Client: My target is tRNA 2-thiouridine synthesizing protein B from Methanosarcinaceae, possibly just one domain: MIMSKVHQKKRSYENGGILKDVFLLTKSPDHVRTRLCWRLITQSENVVLYLTGDGVYNLLCPSVQKLPPKKILVCKEDQKARGVQIEGIVITLIDFYDRMIEDIMDEKNKVYVF

My starting antibody Fv is: VH: QVQLQQWGAGLLKPSETLSLTCAVYGGSISGYLWSWIRQPPGKGLEWIGEIHTNGYPSYNPSLKSRVTISVDTSKNQFSLKLSSVTAADTAVYYCARTRQKDDYLVTDNWGQGTLVTVSS VL: DVVMTQSPLSLPVTPGEPASISCRSSQSLVRSSSLTYLDWYLQKPGQSPQLLIYLISKRFSGVPDRFSGSGSGTDFTLKISRVEAEDVGVYYCMQPGEDQSTFGQGTKVEIK

Where is the site?

Consultant: Numbering each chain sequentially, it lies mainly along target Q65 to K76 and E87 to R99, where helices and loops mix charged and nonpolar side chains. All structures and binding effects here are model predictions, and experiments might disagree.

Client: Call the best design so far the template. Heavy-chain E50 and light-chain E98 form salt bridges with target K70 and R99, respectively. Is heavy-chain E50G + light-chain E98T predicted to bind worse than the template?

Consultant: Yes, far worse. No reliable pose emerges. Removing acids that face basic residues probably costs charge pairing, though their shares can't be separated.

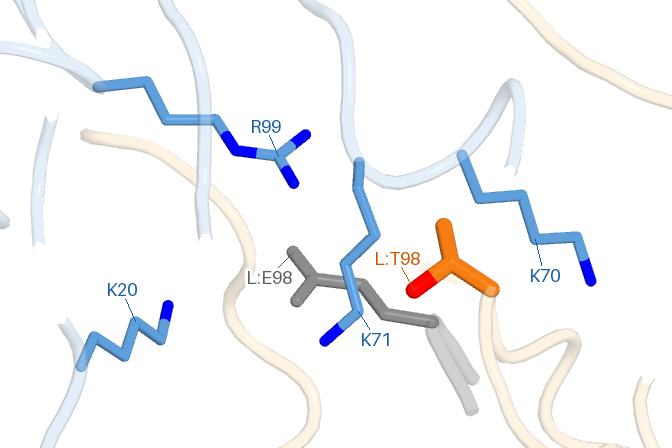
Light-chain E98T near target K70 and R99, overlaid on the earlier pose, with the old side chain gray, the new orange and the target blue. The close-ups each come from a single predicted structure, whose polar contacts are dashed; the text follows the consensus of the predictions, so the two can differ.

Client: Light-chain S33 hydrogen-bonds to target D98. What's the predicted binding outcome of S33L?

Consultant: No meaningful shift. Leucine gives up that bond but rests against target E102, perhaps an even trade.

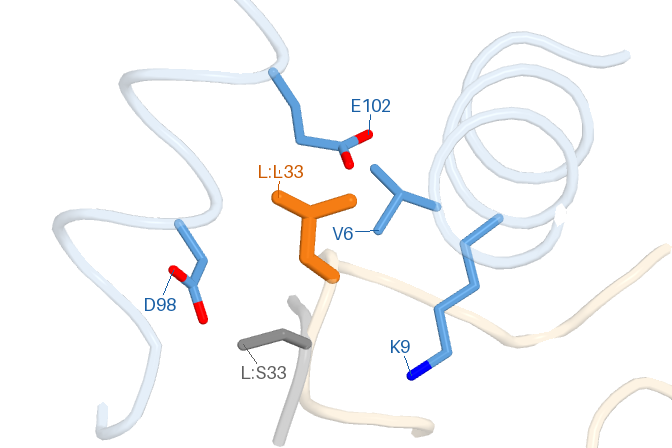
Light-chain S33L near target D98 and E102, with the old binder overlaid on the new pose.

Client: Heavy-chain G31 grazes target E87, G88 and I89, and the backbone of light-chain G97 hydrogen-bonds to target K70. Does heavy-chain G31Y + light-chain G97V reduce predicted affinity?

Consultant: Yes, it reduces it, leaving the pose uncertain. Either glycine may occupy a spot too tight for a larger residue.

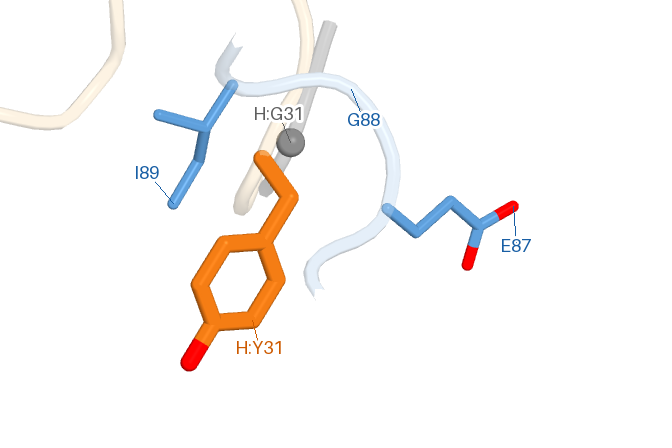
Heavy-chain G31Y near target E87, G88 and I89.

Client: Heavy-chain N54, in CDR-H2, lies against target Q65. Is N54S a worse binder in the model?

Consultant: No, they're comparable. Serine still meets Q65, so the amide seems dispensable.

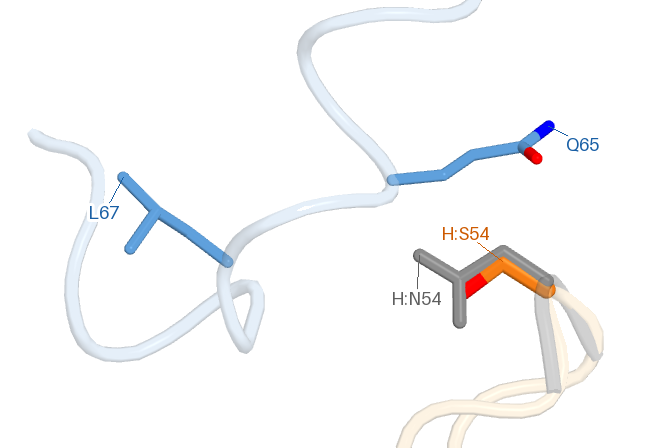
Heavy-chain N54S near target Q65 and L67.

Client: Heavy-chain E50 pairs with target K70, and light-chain D99 with target K71. What's the computed outcome of heavy-chain E50L + light-chain D99E?

Consultant: A large reduction, with no dependable pose. Both mutants lacking E50 fare badly, suggesting K70 needs its acid, but each carries another mutation.

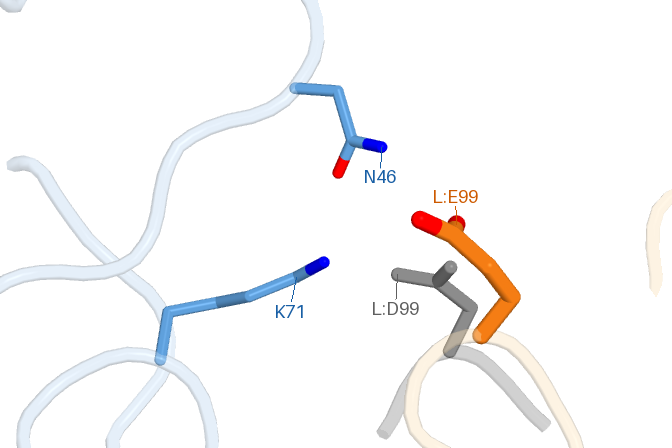
Light-chain D99E near target N46 and K71, overlaid on the earlier pose.

Client: Heavy-chain N54 touches target Q65, and light-chain E98 pairs with target R99. Does heavy-chain N54G + light-chain E98D reduce expected affinity?

Consultant: No, it raises it, and this becomes the template. Glycine only brushes Q65, aspartate keeps the R99 salt bridge, and heavy-chain L33 gains contact with target K70. A shorter acid or a more flexible loop could be responsible.

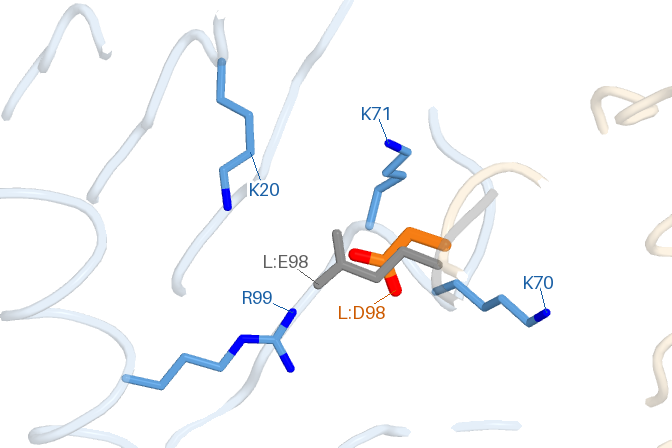
Light-chain E98D near target K70, K71 and R99.

Client: Heavy-chain L33 sits against target K70 and I89, while light-chain S34 hydrogen-bonds to target D95. Is heavy-chain L33Y + light-chain S34G predicted to bind worse?

Consultant: Yes, much worse, and the model can't place it confidently. Tyrosine may crowd the site, or the serine's hydroxyl may be missed.

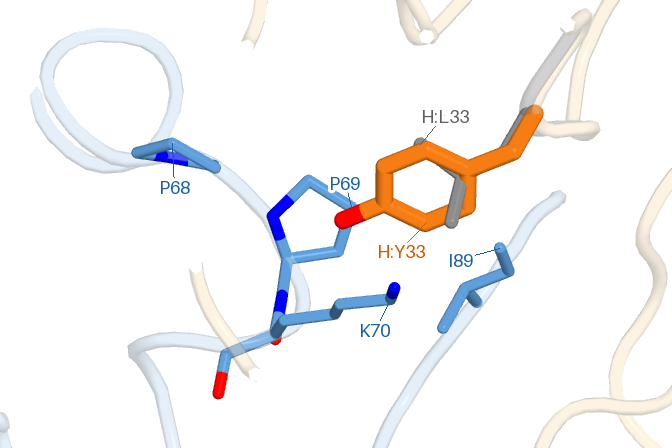
Heavy-chain L33Y near target K70 and I89, overlaid on the earlier pose.

Client: Heavy-chain Y32 skims target I89, and light-chain S28 makes no consistent contact. What's the modelled outcome of heavy-chain Y32H + light-chain S28V?

Consultant: No meaningful shift in binding, though the pose moves. Both positions stay peripheral, and contacts gained elsewhere seem to offset those lost. The template stays.

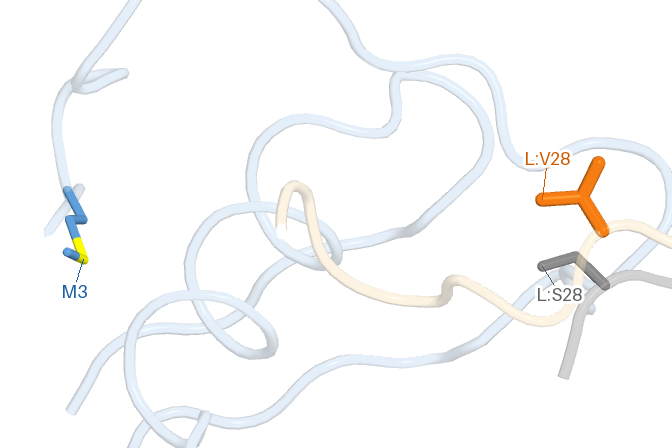
Light-chain S28V near target M3.

Client: Heavy-chain R99 and K101, in CDR-H3, have no lasting target contact. Does R99F + K101H reduce predicted affinity?

Consultant: No, it raises it, and both carry forward. Neither new residue engages the target, but heavy-chain Q100 gains hydrogen bonds to target T92, while light-chain S34 lets go of target D95. The effect looks indirect, perhaps through loop shape or less positive charge facing a lysine-rich site.

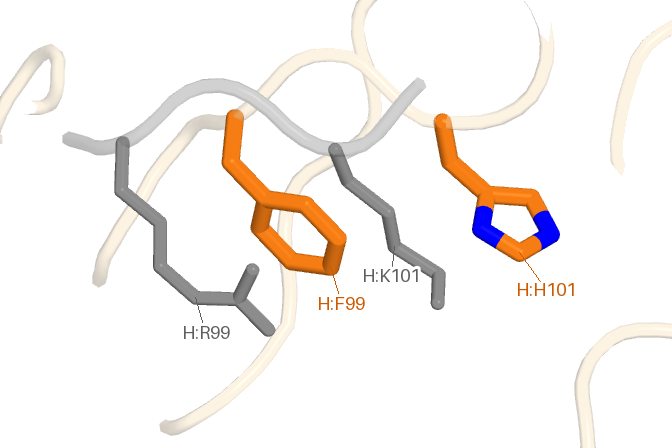
Heavy-chain R99F + K101H, with no target residue close enough to draw.

Client: Light-chain G97 now just brushes target K70, and light-chain D99 pairs with target K71. Is G97P + D99G computed to bind worse?

Consultant: Yes, worse. Proline makes no regular contact, and glycine can't keep the salt bridge. Lost charge pairing or altered CDR-L3 flexibility could explain it.

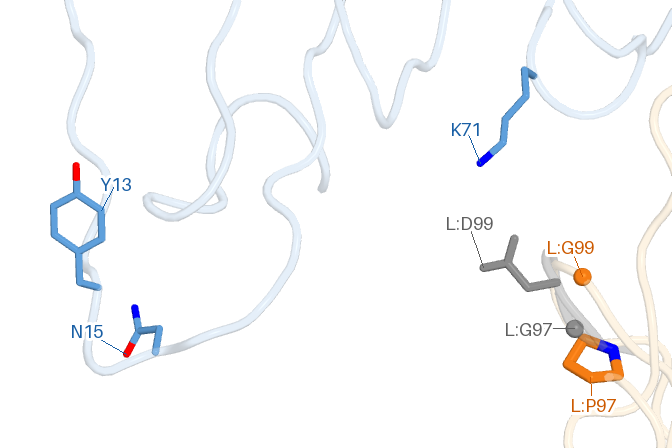
Light-chain G97P + D99G near target Y13, N15 and K71.

Client: Light-chain L35 contacts target I94 and D95, and light-chain D98 pairs with target R99. What's the predicted outcome of L35E + D98Y?

Consultant: A steep reduction, without a trustworthy pose. This puts an acid near the target's acidic D95 and takes one away from its R99, and either could hurt.

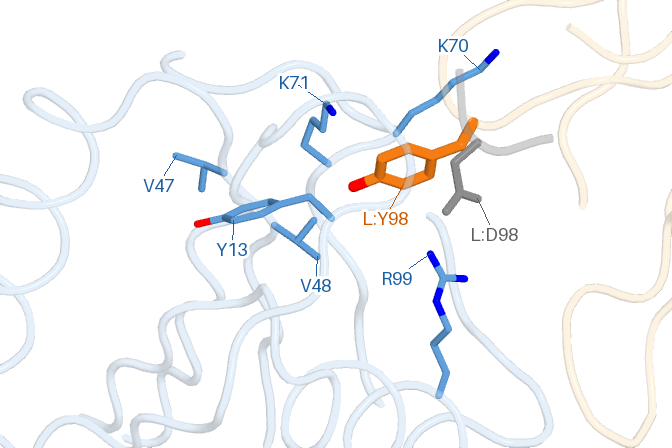
Light-chain D98Y near target K70, K71 and R99.

Client: Light-chain S34 now hydrogen-bonds to target D98, and light-chain Y37 to target D95 and R99. Does S34N + Y37F reduce modelled affinity?

Consultant: Yes, sharply. Asparagine finds no stable partner, and phenylalanine, lacking the hydroxyl, only grazes target L93. The lost hydrogen bonds probably anchor CDR-L1, though neither mutation is isolated.

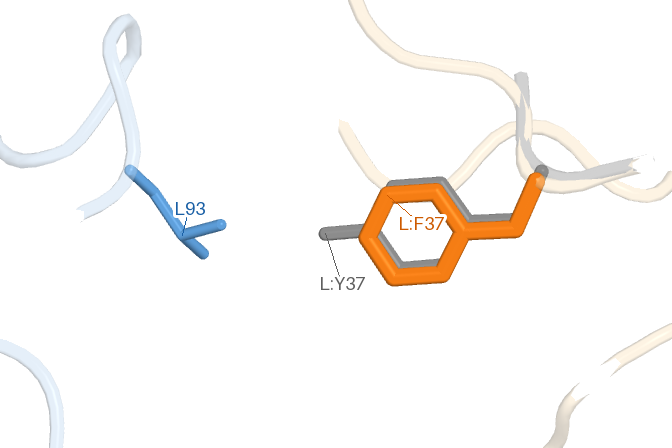
Light-chain Y37F near target L93, with the old binder overlaid on the new pose.

Client: Heavy-chain S28 has no steady partner. Heavy-chain D103 pairs with target K76, hydrogen-bonds to target T92 and the I94 backbone, and touches L93. Is S28H + D103V expected to bind worse?

Consultant: Yes, far worse. Histidine scarcely reaches target E87, and valine keeps only a nonpolar contact with T92. Losing the salt bridge and hydrogen bonds is the likelier cause.

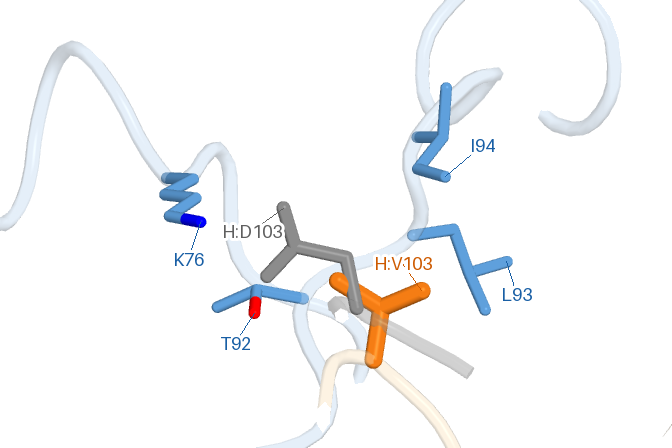
Heavy-chain D103V near target K76, T92, L93 and I94.

Client: With heavy-chain D103 making those same contacts, what's the predicted outcome of D103E alone?

Consultant: An improvement, making it the template. Glutamate retains the target K76 salt bridge and I94 backbone bond, though it drops T92. Its extra reach may suit the lysine better, but the contacts show no obvious gain.

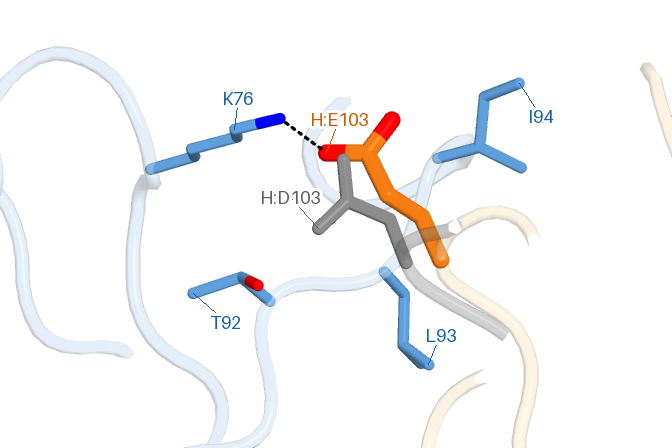
Heavy-chain D103E near target K76, T92, L93 and I94.

Client: Heavy-chain L105 lies against target K70 and I91. Light-chain R31 touches target R99, close to the positive charges of that residue and K20. Does heavy-chain L105F + light-chain R31W reduce computed affinity?

Consultant: Yes, greatly. The rings add contacts with target I89 and Y13, respectively, and the like-charge pairing goes. However, heavy-chain Q100 and E103 lose hydrogen bonds to the target's backbone, so the added bulk may displace CDR-H3.

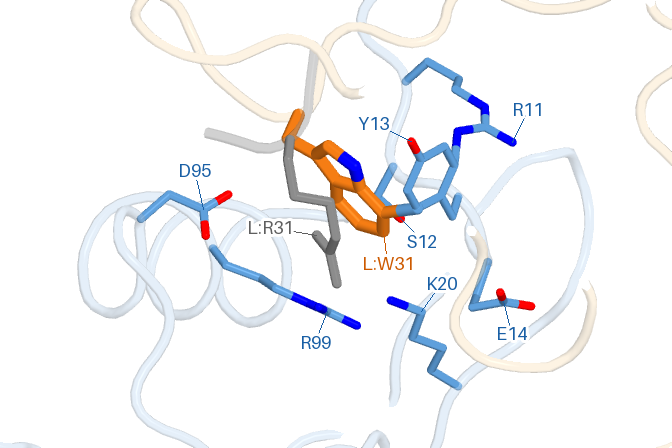
Light-chain R31W near target Y13, K20 and R99.

Client: Heavy-chain L33 nestles against target P69, K70 and I89, and heavy-chain E103 engages target K76, L93 and I94. Is L33Y + E103D predicted to bind worse?

Consultant: Yes, much worse. Tyrosine adds a hydrogen bond to the K70 backbone, and aspartate keeps K76 and regains T92 but loses L93 and I94. The reversal undoes an earlier gain, and tyrosine, now in another poor mutant, may compound that.

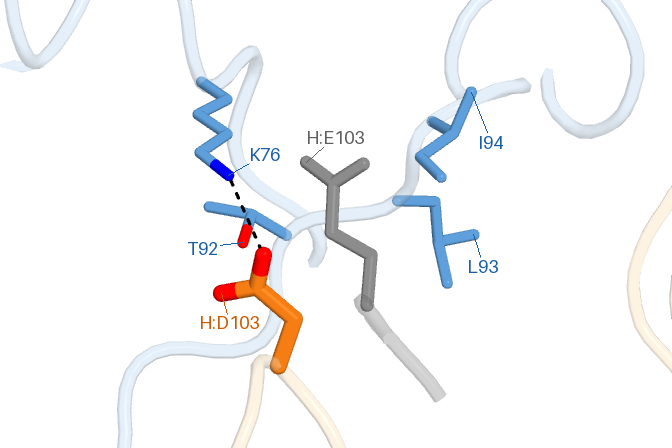
Heavy-chain E103D near target K76, T92, L93 and I94.

Client: Heavy-chain E103 pairs with target K76, and heavy-chain Y104 lightly touches target L93. What's the modelled outcome of E103D + Y104R?

Consultant: A large reduction. Aspartate holds the salt bridge, arginine finds no partner, and heavy-chain Q100 loses its bond to target V90. Besides the shorter acid, renewed positive charge in CDR-H3 may be unfavorable.

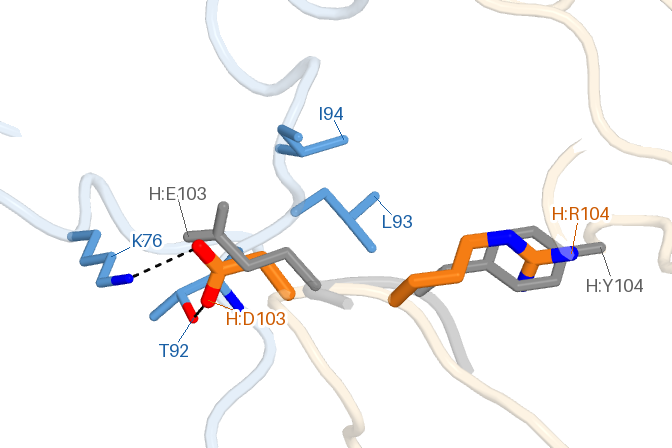
Heavy-chain E103D + Y104R near target K76, T92, L93 and I94.

Client: Which design comes out best?

Consultant: The one with heavy-chain N54G + R99F + K101H + D103E and light-chain E98D. It is predicted to bind far better than the start, with moderate confidence in its interface: VH: QVQLQQWGAGLLKPSETLSLTCAVYGGSISGYLWSWIRQPPGKGLEWIGEIHTGGYPSYNPSLKSRVTISVDTSKNQFSLKLSSVTAADTAVYYCARTFQHDEYLVTDNWGQGTLVTVSS VL: DVVMTQSPLSLPVTPGEPASISCRSSQSLVRSSSLTYLDWYLQKPGQSPQLLIYLISKRFSGVPDRFSGSGSGTDFTLKISRVEAEDVGVYYCMQPGDDQSTFGQGTKVEIK

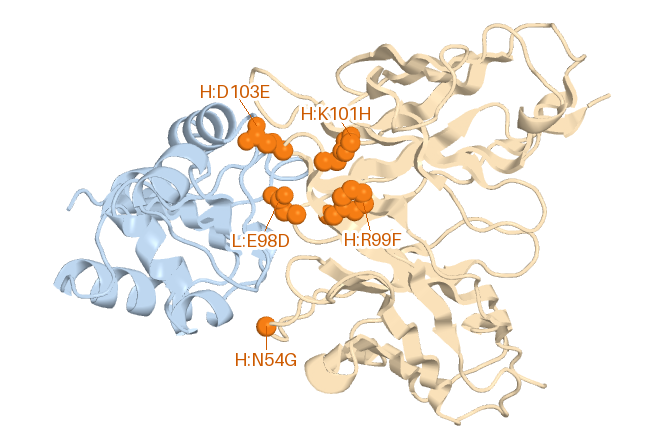
The final complex, with the target pale blue, the binder pale orange and mutated side chains as orange spheres.

Client: What does this target want from a binder?

Consultant: The predictions favor acids facing its basic residues: heavy-chain E50 for target K70, heavy-chain E103 for K76, light-chain D98 for R99 and light-chain D99 for K71. At heavy-chain 103, glutamate beats aspartate.

They also favor hydrogen-bonding side chains: heavy-chain Q100 against the target's V90 and T92 backbone, and light-chain S32, S34 and Y37 around its D95 and D98. Leucines at heavy-chain 33 and 105 suit the surface around target K70, I89 and I91. Heavy-chain 54 and light-chain 33 tolerate change.

Avoid removing those acids or hydroxyls, replacing those leucines with aromatic rings, or adding positive charge to CDR-H3. These warnings rest on paired mutations, so individual blame remains an inference.